Target, the Holliday junction resolvase RuvX from Gammaproteobacteria: MNKAQVVICFDYGTSKIGVCVGETVTGSANLLDVIDNDRFLADSLKIIFLEWRPDLCIVGEPESPSEDFKKGKKSFVNLIKTEFNLPIEYADETLSSQTVPKETSKHLLDSYSAKIIFEGWFNKK

Starting design, a 72-residue minibinder: QSLKDKLKELLKEMSKLKDKEFEERKPEILEVLEEMAENGDEDAEEMLIIVEIAFRMGSAEFFSGLLKKINQ

Modelled complex:
């Protein structure tokens, strides 16, 4: 039996960040609310991390990101590492054959992207 | 019926439930896993940890995934 770990996976965006929670035994995951990438980001992360107490965070690696995206993502990753002392792994965001279910609420679309990223990461281990 | 067979049956039944319906079966699966752990099953101890996480997540796909892991 694989060691049980809780993972939080992020689909970083300059305005909004998609979030999912997953576990490493079966690779099951669930959507969490999308969070705003604003001055309250650290408070939003604190709520998530206190609830779930993850062992690891995963952040997606898109193709050909803009320079503003790269800078913002680096700052986001540093925030998690330094204020929350959580390890980071990166996952390739290469386009997947998976599609977003039509029933996905508009406000959760970015979090569904985070679930796809988590599933890709889990399936490569 | 062995404890492992009881666990497989429970996981199969729970994987067919929608949304939070499987939450009503939580005491049953915990009782089986706790007895397995008391009998020295090290996988049962790990399963107890992850089952609590799965109920907090509310993901029904966990139960079919765990059944597959047990059958490997």
């Amino acid at each position: 039996m694989n060691k049980a770990q809780v993972v939080i996976c992020f689909d970083y965006g300059t305005s909004k960040i998609g979030v999912c929670v997953g576990e490493t035994v079966t690779g099951s995951a669930n959507l969490l609310d999308v969070i705003d990438n604003d001055r309250f980001l650290a408070d939003s992360l604190k709520i998530i991390f206190l609830e779930w107490r993850p062992d690891l965070c995963i952040v997606g690696e898109p193709e050909s990101p803009s320079e503003d995206f790269k800078k913002g993502k680096k700052s986001f990753v540093n925030l998690i590492k330094t204020e929350f002392n959580l390890p980071i792994e990166y996952a390739d965001e290469t386009l997947s054959s998976q599609t977003v279910p039509k029933e996905t609420s508009k406000h959760l679309l970015d979090s569904y992207s985070a679930k796809i990223i988590f599933e890709g990461w889990f399936n490569k281990k | 019926q062995s404890l492992k067979d009881k666990l497989k049956e429970l996981l199969k039944e729970m994987s067919k439930l929608k949304d939070k319906e499987f939450e009503e079966r939580k005491p049953e699966i915990l009782e089986v896993l706790e007895e397995m752990a008391e009998n020295g099953d090290e996988d049962a101890e790990e399963m107890l940890i992850i089952v609590e996480i799965a109920f907090r997540m509310g993901s029904a796909e966990f139960f079919s995934g765990l059944l597959k892991k047990i059958n490997q």

The binder's third and fourth helices face a site comprising the target's N-terminus (Met1 to Val6), its strands and loop around Val21 to Asn30, and its helical residues Glu51 and Trp52. All structures and outcomes here are model predictions, and experiments might show something different. Every substitution is in the binder, and the starting design is the initial running best.

The first mutant combines D43T, R56E and K69R. Asp43 hydrogen-bonds to the target's Met1 backbone, Arg56 to its Glu51 backbone while lying against Trp52, and Lys69 grazes its Asn2 and Val25. These changes sharply decrease predicted affinity. No reliable pose emerges. Placing glutamate near the target's Glu51 may cause repulsion, though any of the three could contribute.

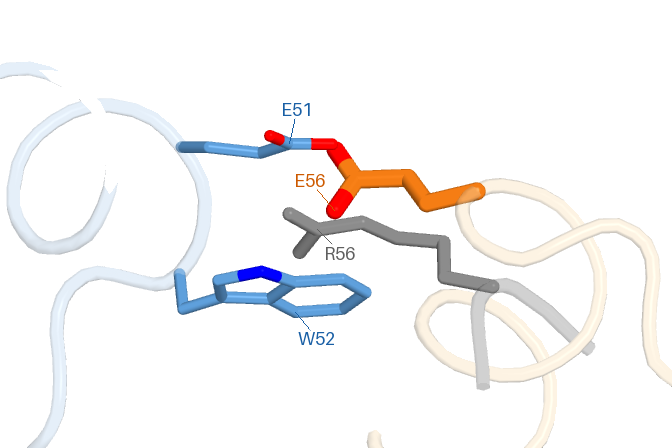
R56E beside the target's Glu51 and Trp52, with the old side chain gray, the new one orange and target residues blue. Only one of the repeated predictions is pictured each time, with dashes for its possible hydrogen bonds; a bond that most other predictions lack is treated as absent in the text.

Next come E46S, I53M and M57F. Glu46 meets the target's Lys3 and Ala4, Ile53 its Val6, and Met57 its Val21, Ala29, Asn30 and Trp52. Relative to the running best, this mutant is predicted to be a better binder, and all three substitutions carry forward. Ser46 preserves a hydrogen bond to the target's Ala4 backbone, Met53 reaches its Val21, Gly22 and Glu23, and Phe57 lies among its Val21, Asn30, Leu32 and Trp52. A flexible chain and an aromatic ring plausibly cover this largely nonpolar patch more fully, although individual credit cannot be assigned.

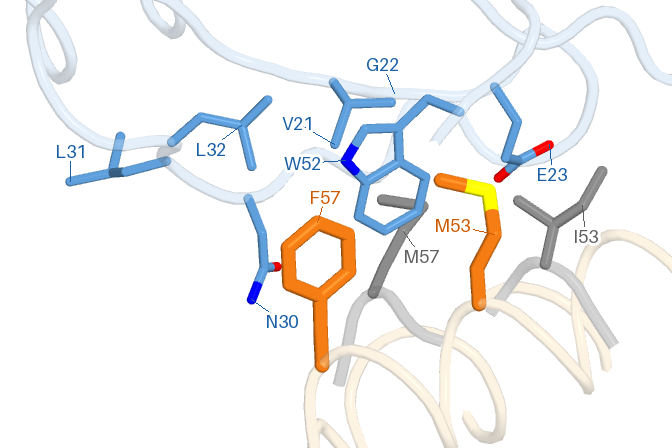
M57F and I53M with the target's Val21, Gly22, Glu23, Asn30, Leu32 and Trp52.

Consider I49V with F57W. Ile49 rests against the target's Ala4, and Phe57 occupies the patch just described. With these substitutions, modelled binding is compromised. Val49 still touches Ala4, and Trp57 adds the target's Leu31 and a hydrogen bond to Asn30, but the binder's Arg56 loses its salt bridge to Glu51. The larger ring may disturb its neighbors.

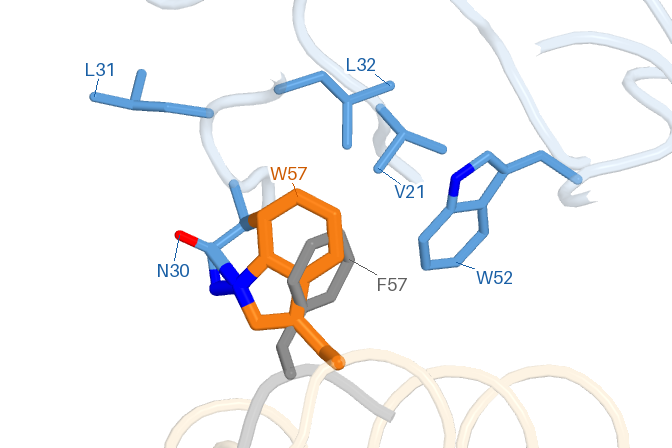
F57W with the target's Val21, Asn30, Leu31, Leu32 and Trp52.

S46V and I50H replace the serine bonded to the target's Ala4 backbone and the isoleucine against its Glu23, Val25 and Thr26. The pair greatly lowers predicted affinity. The model cannot place the binder with confidence. Valine lacks serine's hydroxyl, and histidine brings a polar ring toward the target's Val25; either could be costly.

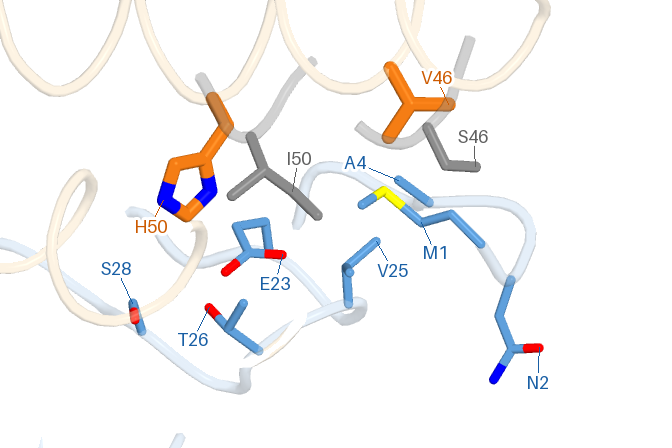
I50H and S46V near the target's Ala4, Glu23, Val25 and Thr26.

Now take R56V and L66M. Arg56 pairs with the target's Glu51 and leans on Trp52, while Leu66 touches its Met1. This mutant is computed to bind more poorly than the running best. Val56 retains only Trp52, and Met66 just brushes the target's Thr26. Losing the charge pair is a likely contributor.

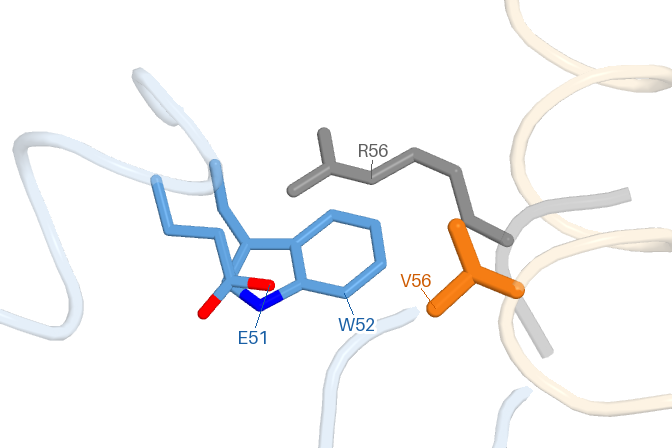
R56V beside the target's Glu51 and Trp52.

R56D and K69N alter the same arginine and a lysine lying against the target's Met1 and Val25. If both were made, binding would probably be severely compromised. Asp56 holds no consistent contact, and Asn69 only skims the target's Asn2. Both are probably too short to reach the former partners, and aspartate shares Glu51's charge.

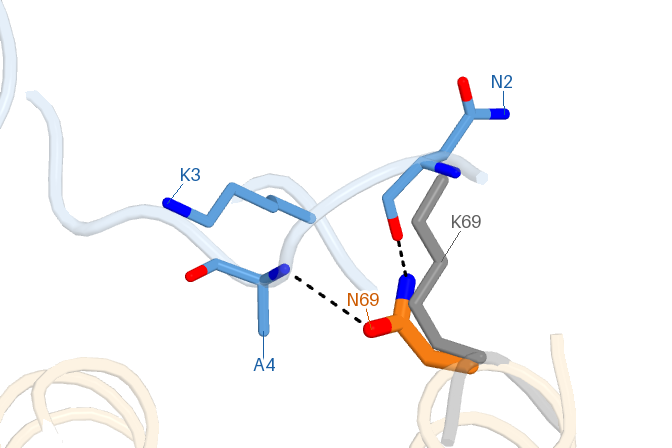
K69N near the target's Asn2, Lys3 and Ala4, with the old binder overlaid on the new pose.

The next mutant carries I50F and E61W. Ile50 adjoins the target's Glu23, Val25 and Thr26, and Glu61 its Ser28. Predicted affinity falls steeply. With no dependable pose to inspect, we can only suspect that one or both rings crowd the target's loop.

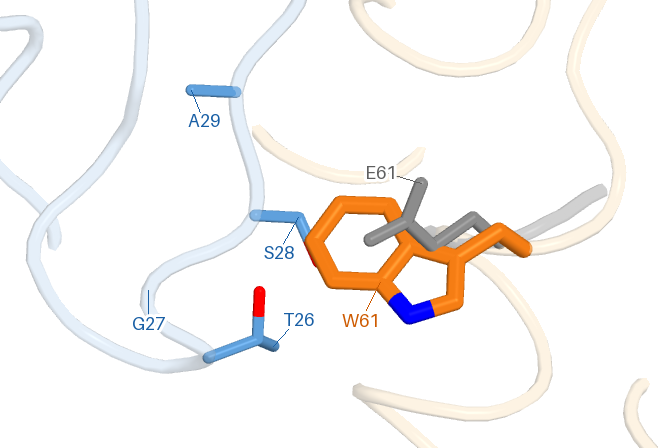
E61W near the target's Thr26 to Ala29, with the mutant overlaid on the earlier pose.

E61R and G65Y change that glutamate and a glycine at the fringe of the target's Thr26. Relative to the running best, they make a much poorer predicted binder. Tyr65 reaches the target's Val25 and Arg61 grazes Thr26 and Ser28, but the pose shifts, breaking the bond from the binder's Ser46 to Ala4. Tyrosine may need more room than this position offers.

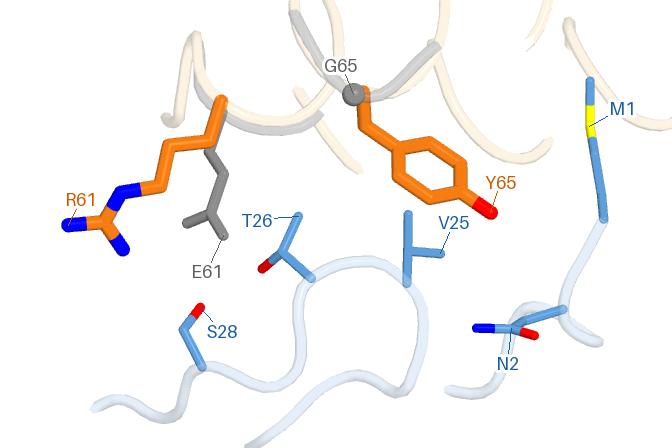
E61R and G65Y near the target's Val25, Thr26 and Ser28, with the old binder overlaid on the new pose.

D43W, I49Y and I50D change residues facing the target's Met1, Ala4 and Glu23 to Thr26, respectively. Binding would probably be badly compromised. The prediction settles on no trustworthy arrangement. Aspartate near the target's Glu23 and Val25 is chemically unfavorable, and the two added rings may also intrude.

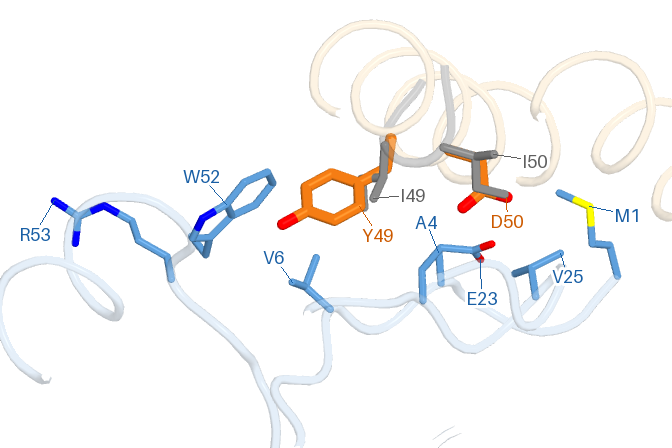
I49Y and I50D near the target's Ala4, Val6, Glu23 and Val25, with the mutant overlaid on the earlier pose.

Now consider F62V and G65A. Phe62 lies against the target's Ser28 and Ala29, while Gly65 scarcely reaches Thr26. The pair greatly increases predicted affinity, and this mutant becomes the running best. Ala65 sits against the target's Thr26, whereas Val62 only brushes Thr26 and Ser28. Removing the ring may let the fourth helix settle, while alanine supplies a methyl contact and favors helix formation. Neither substitution is tested alone.

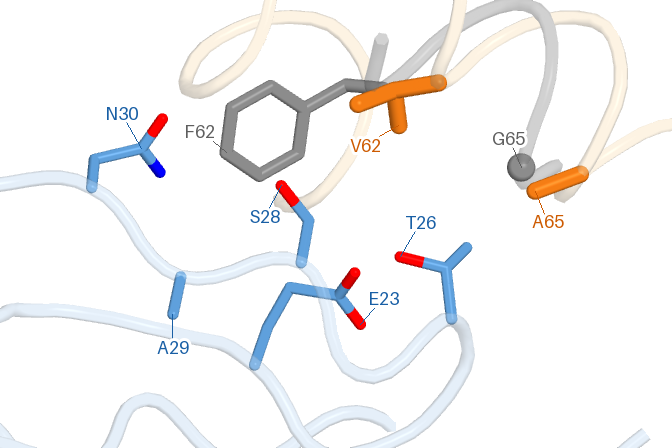
F62V and G65A with the target's Glu23, Thr26, Ser28, Ala29 and Asn30.

F57L and S59E alter the ring among the target's Val21, Asn30, Leu32 and Trp52, and a loop serine that grazes Asn30. The result is a poorer predicted binder than the running best. Leu57 misses the target's Leu32, Glu59 remains peripheral, and the binder's Arg56 trades its salt bridge for a backbone hydrogen bond. Leucine may underfill the patch.

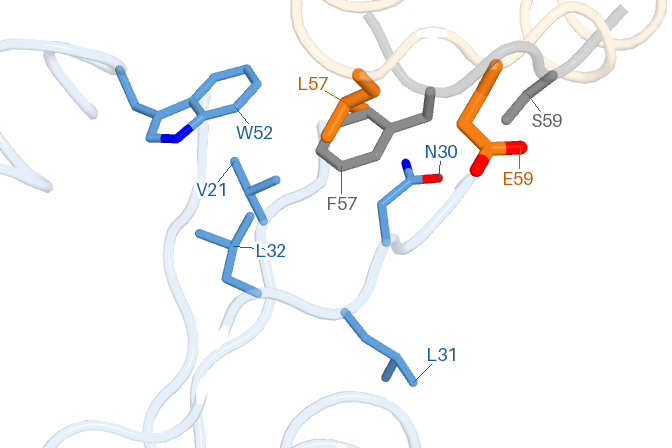
F57L and S59E with the target's Val21, Asn30, Leu32 and Trp52.

S46T and F57W revisit the serine at the target's Ala4 and the same phenylalanine. Together they would probably weaken binding severely. Thr46 loses the backbone hydrogen bond, and Trp57 leaves the target's Leu32 for Ser28 and Ala29. Threonine keeps a hydroxyl, but its branch may spoil the geometry, and tryptophan again may be too large.

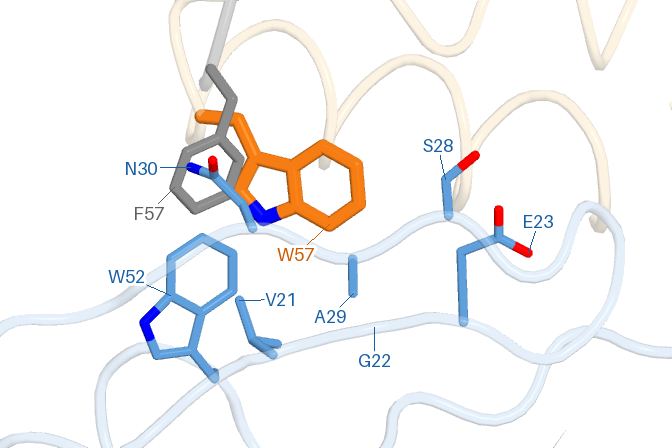
F57W with the target's Val21, Ser28, Ala29, Asn30 and Trp52.

Next are I49R, M53F and F57L. Ile49 touches the target's Ala4, Met53 its Val6, Gly22, Glu23 and Trp52, and Phe57 the adjoining patch. These changes decrease predicted affinity. Arg49 forms a salt bridge to the target's Asp55 and Phe53 spreads to Val21 and Ser28, but Leu57 loses Val21 and Leu32, and the binder's Arg56 loses its salt bridge. The gains apparently do not repay the losses.

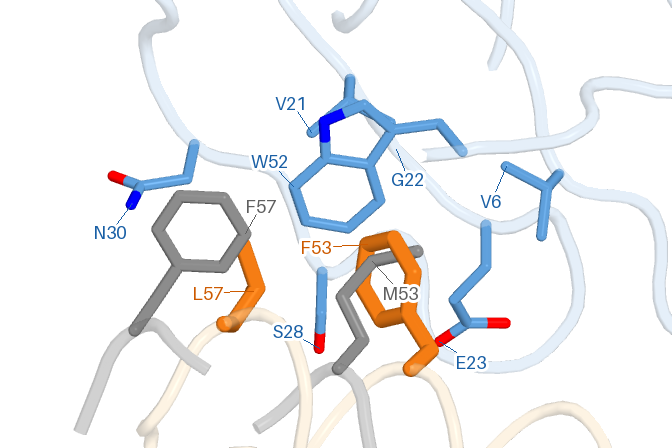
M53F and F57L with the target's Val6, Val21, Glu23, Ser28, Asn30 and Trp52.

M47L, I50L and F57L put leucine in place of residues touching the target's Met1, its Glu23 and Val25, and its patch around Trp52. This mutant is predicted to bind far more poorly than the running best. Its placement is uncertain. All three positions remain hydrophobic, which suggests that shape matters too.

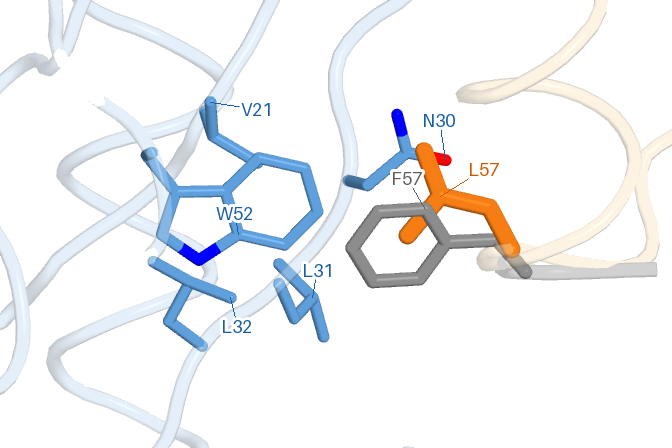
F57L near the target's Val21, Asn30, Leu32 and Trp52, with the mutant overlaid on the earlier pose.

Take I50L with L66M and K69M. Ile50 meets the target's Glu23 and Val25, Leu66 skims its Met1 and Thr26, and Lys69 rests on Val25. Modelled binding is heavily compromised. Leu50 and Met69 keep the same partners, while Met66 drifts out of contact. The contacts do not explain so large a loss.

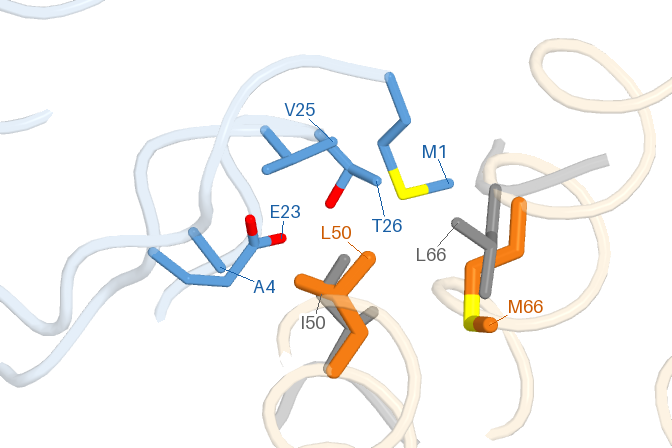
I50L and L66M near the target's Met1, Glu23, Val25 and Thr26.

I49T, I50A and K69E change the isoleucine at the target's Ala4 and the two residues against its Val25. They markedly reduce predicted affinity. Thr49 retains Ala4, but Ala50 loses the target's Glu23 and Glu69 hardly reaches Met1 or Val25. Smaller side chains probably leave this surface poorly covered.

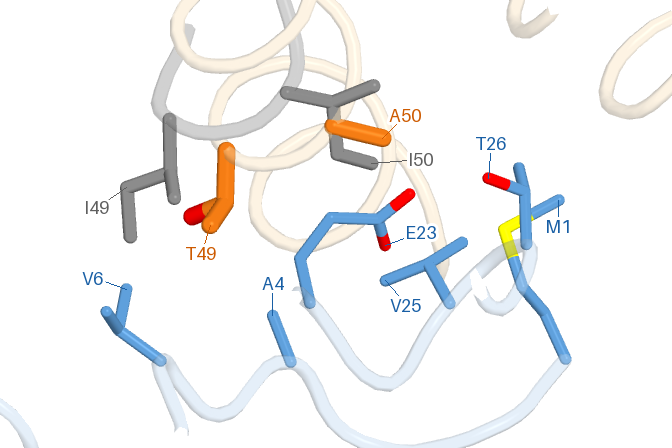
I50A and I49T near the target's Ala4, Val6, Glu23 and Val25.

M53N and R56P replace the methionine spanning the target's Val6, Gly22, Glu23 and Trp52 and the arginine paired with Glu51. Relative to the running best, they give a far weaker predicted binder. No credible pose is found. Asparagine removes nonpolar surface, while proline removes the charge and may distort the third helix.

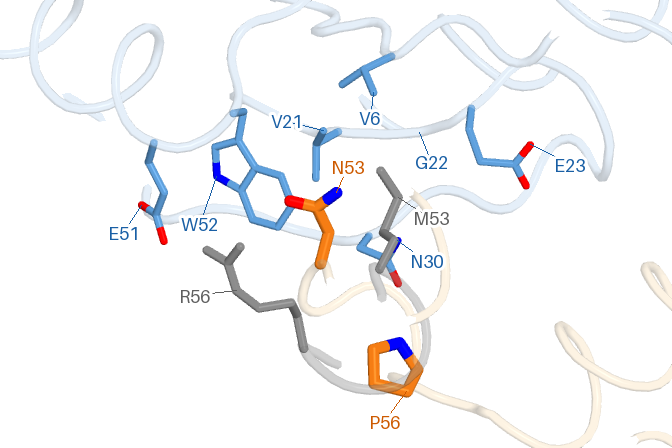
M53N and R56P near the target's Val6, Glu23, Glu51 and Trp52, with the mutant overlaid on the earlier pose.

The best design overall carries E46S, I53M, M57F, F62V and G65A. It has a confidently modelled interface and is predicted to bind far better than the start.

Its sequence is: QSLKDKLKELLKEMSKLKDKEFEERKPEILEVLEEMAENGDEDAESMLIIVEMAFRFGSAEVFSALLKKINQ

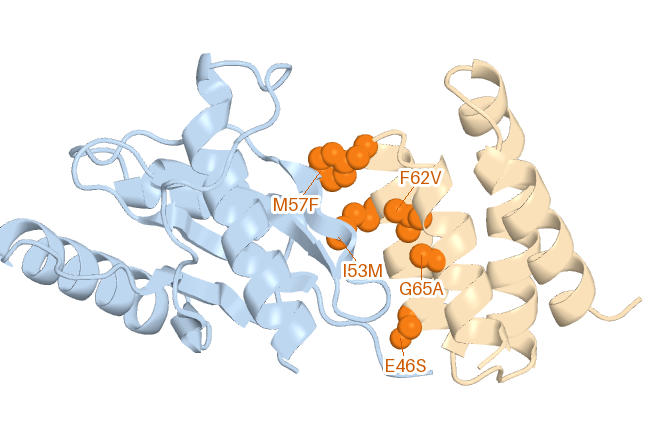
The final complex, with the target pale blue, the binder pale orange and side chains that differ from the start as orange spheres.

Since substitutions always came in groups, preferences at single positions are inferences. The predictions favor an interface carried by the binder's third helix. Ser46 offers a small hydrogen-bonding side chain to the target's Ala4 backbone, with binder residues Asp43, Met47 and Ile49 covering the neighboring N-terminus. Ile50 supplies a branched nonpolar group against the target's Glu23 and Val25; every mutant replacing it fared much worse. Met53 and Phe57 provide a flexible chain and a medium-sized ring for the surface around the target's Val6, Val21, Leu32 and Trp52, and Arg56 brings a long, positive side chain to Glu51. On the fourth helix, the predictions favor compact Val62 and Ala65 near the target's Thr26, with Lys69 reaching Val25.

They disfavor branching at binder position 46, acidic or short residues at 56, tryptophan or leucine at 57, and bulky additions at 61 and 65. Extra contacts alone do not ensure stronger predicted binding, especially when they displace existing ones.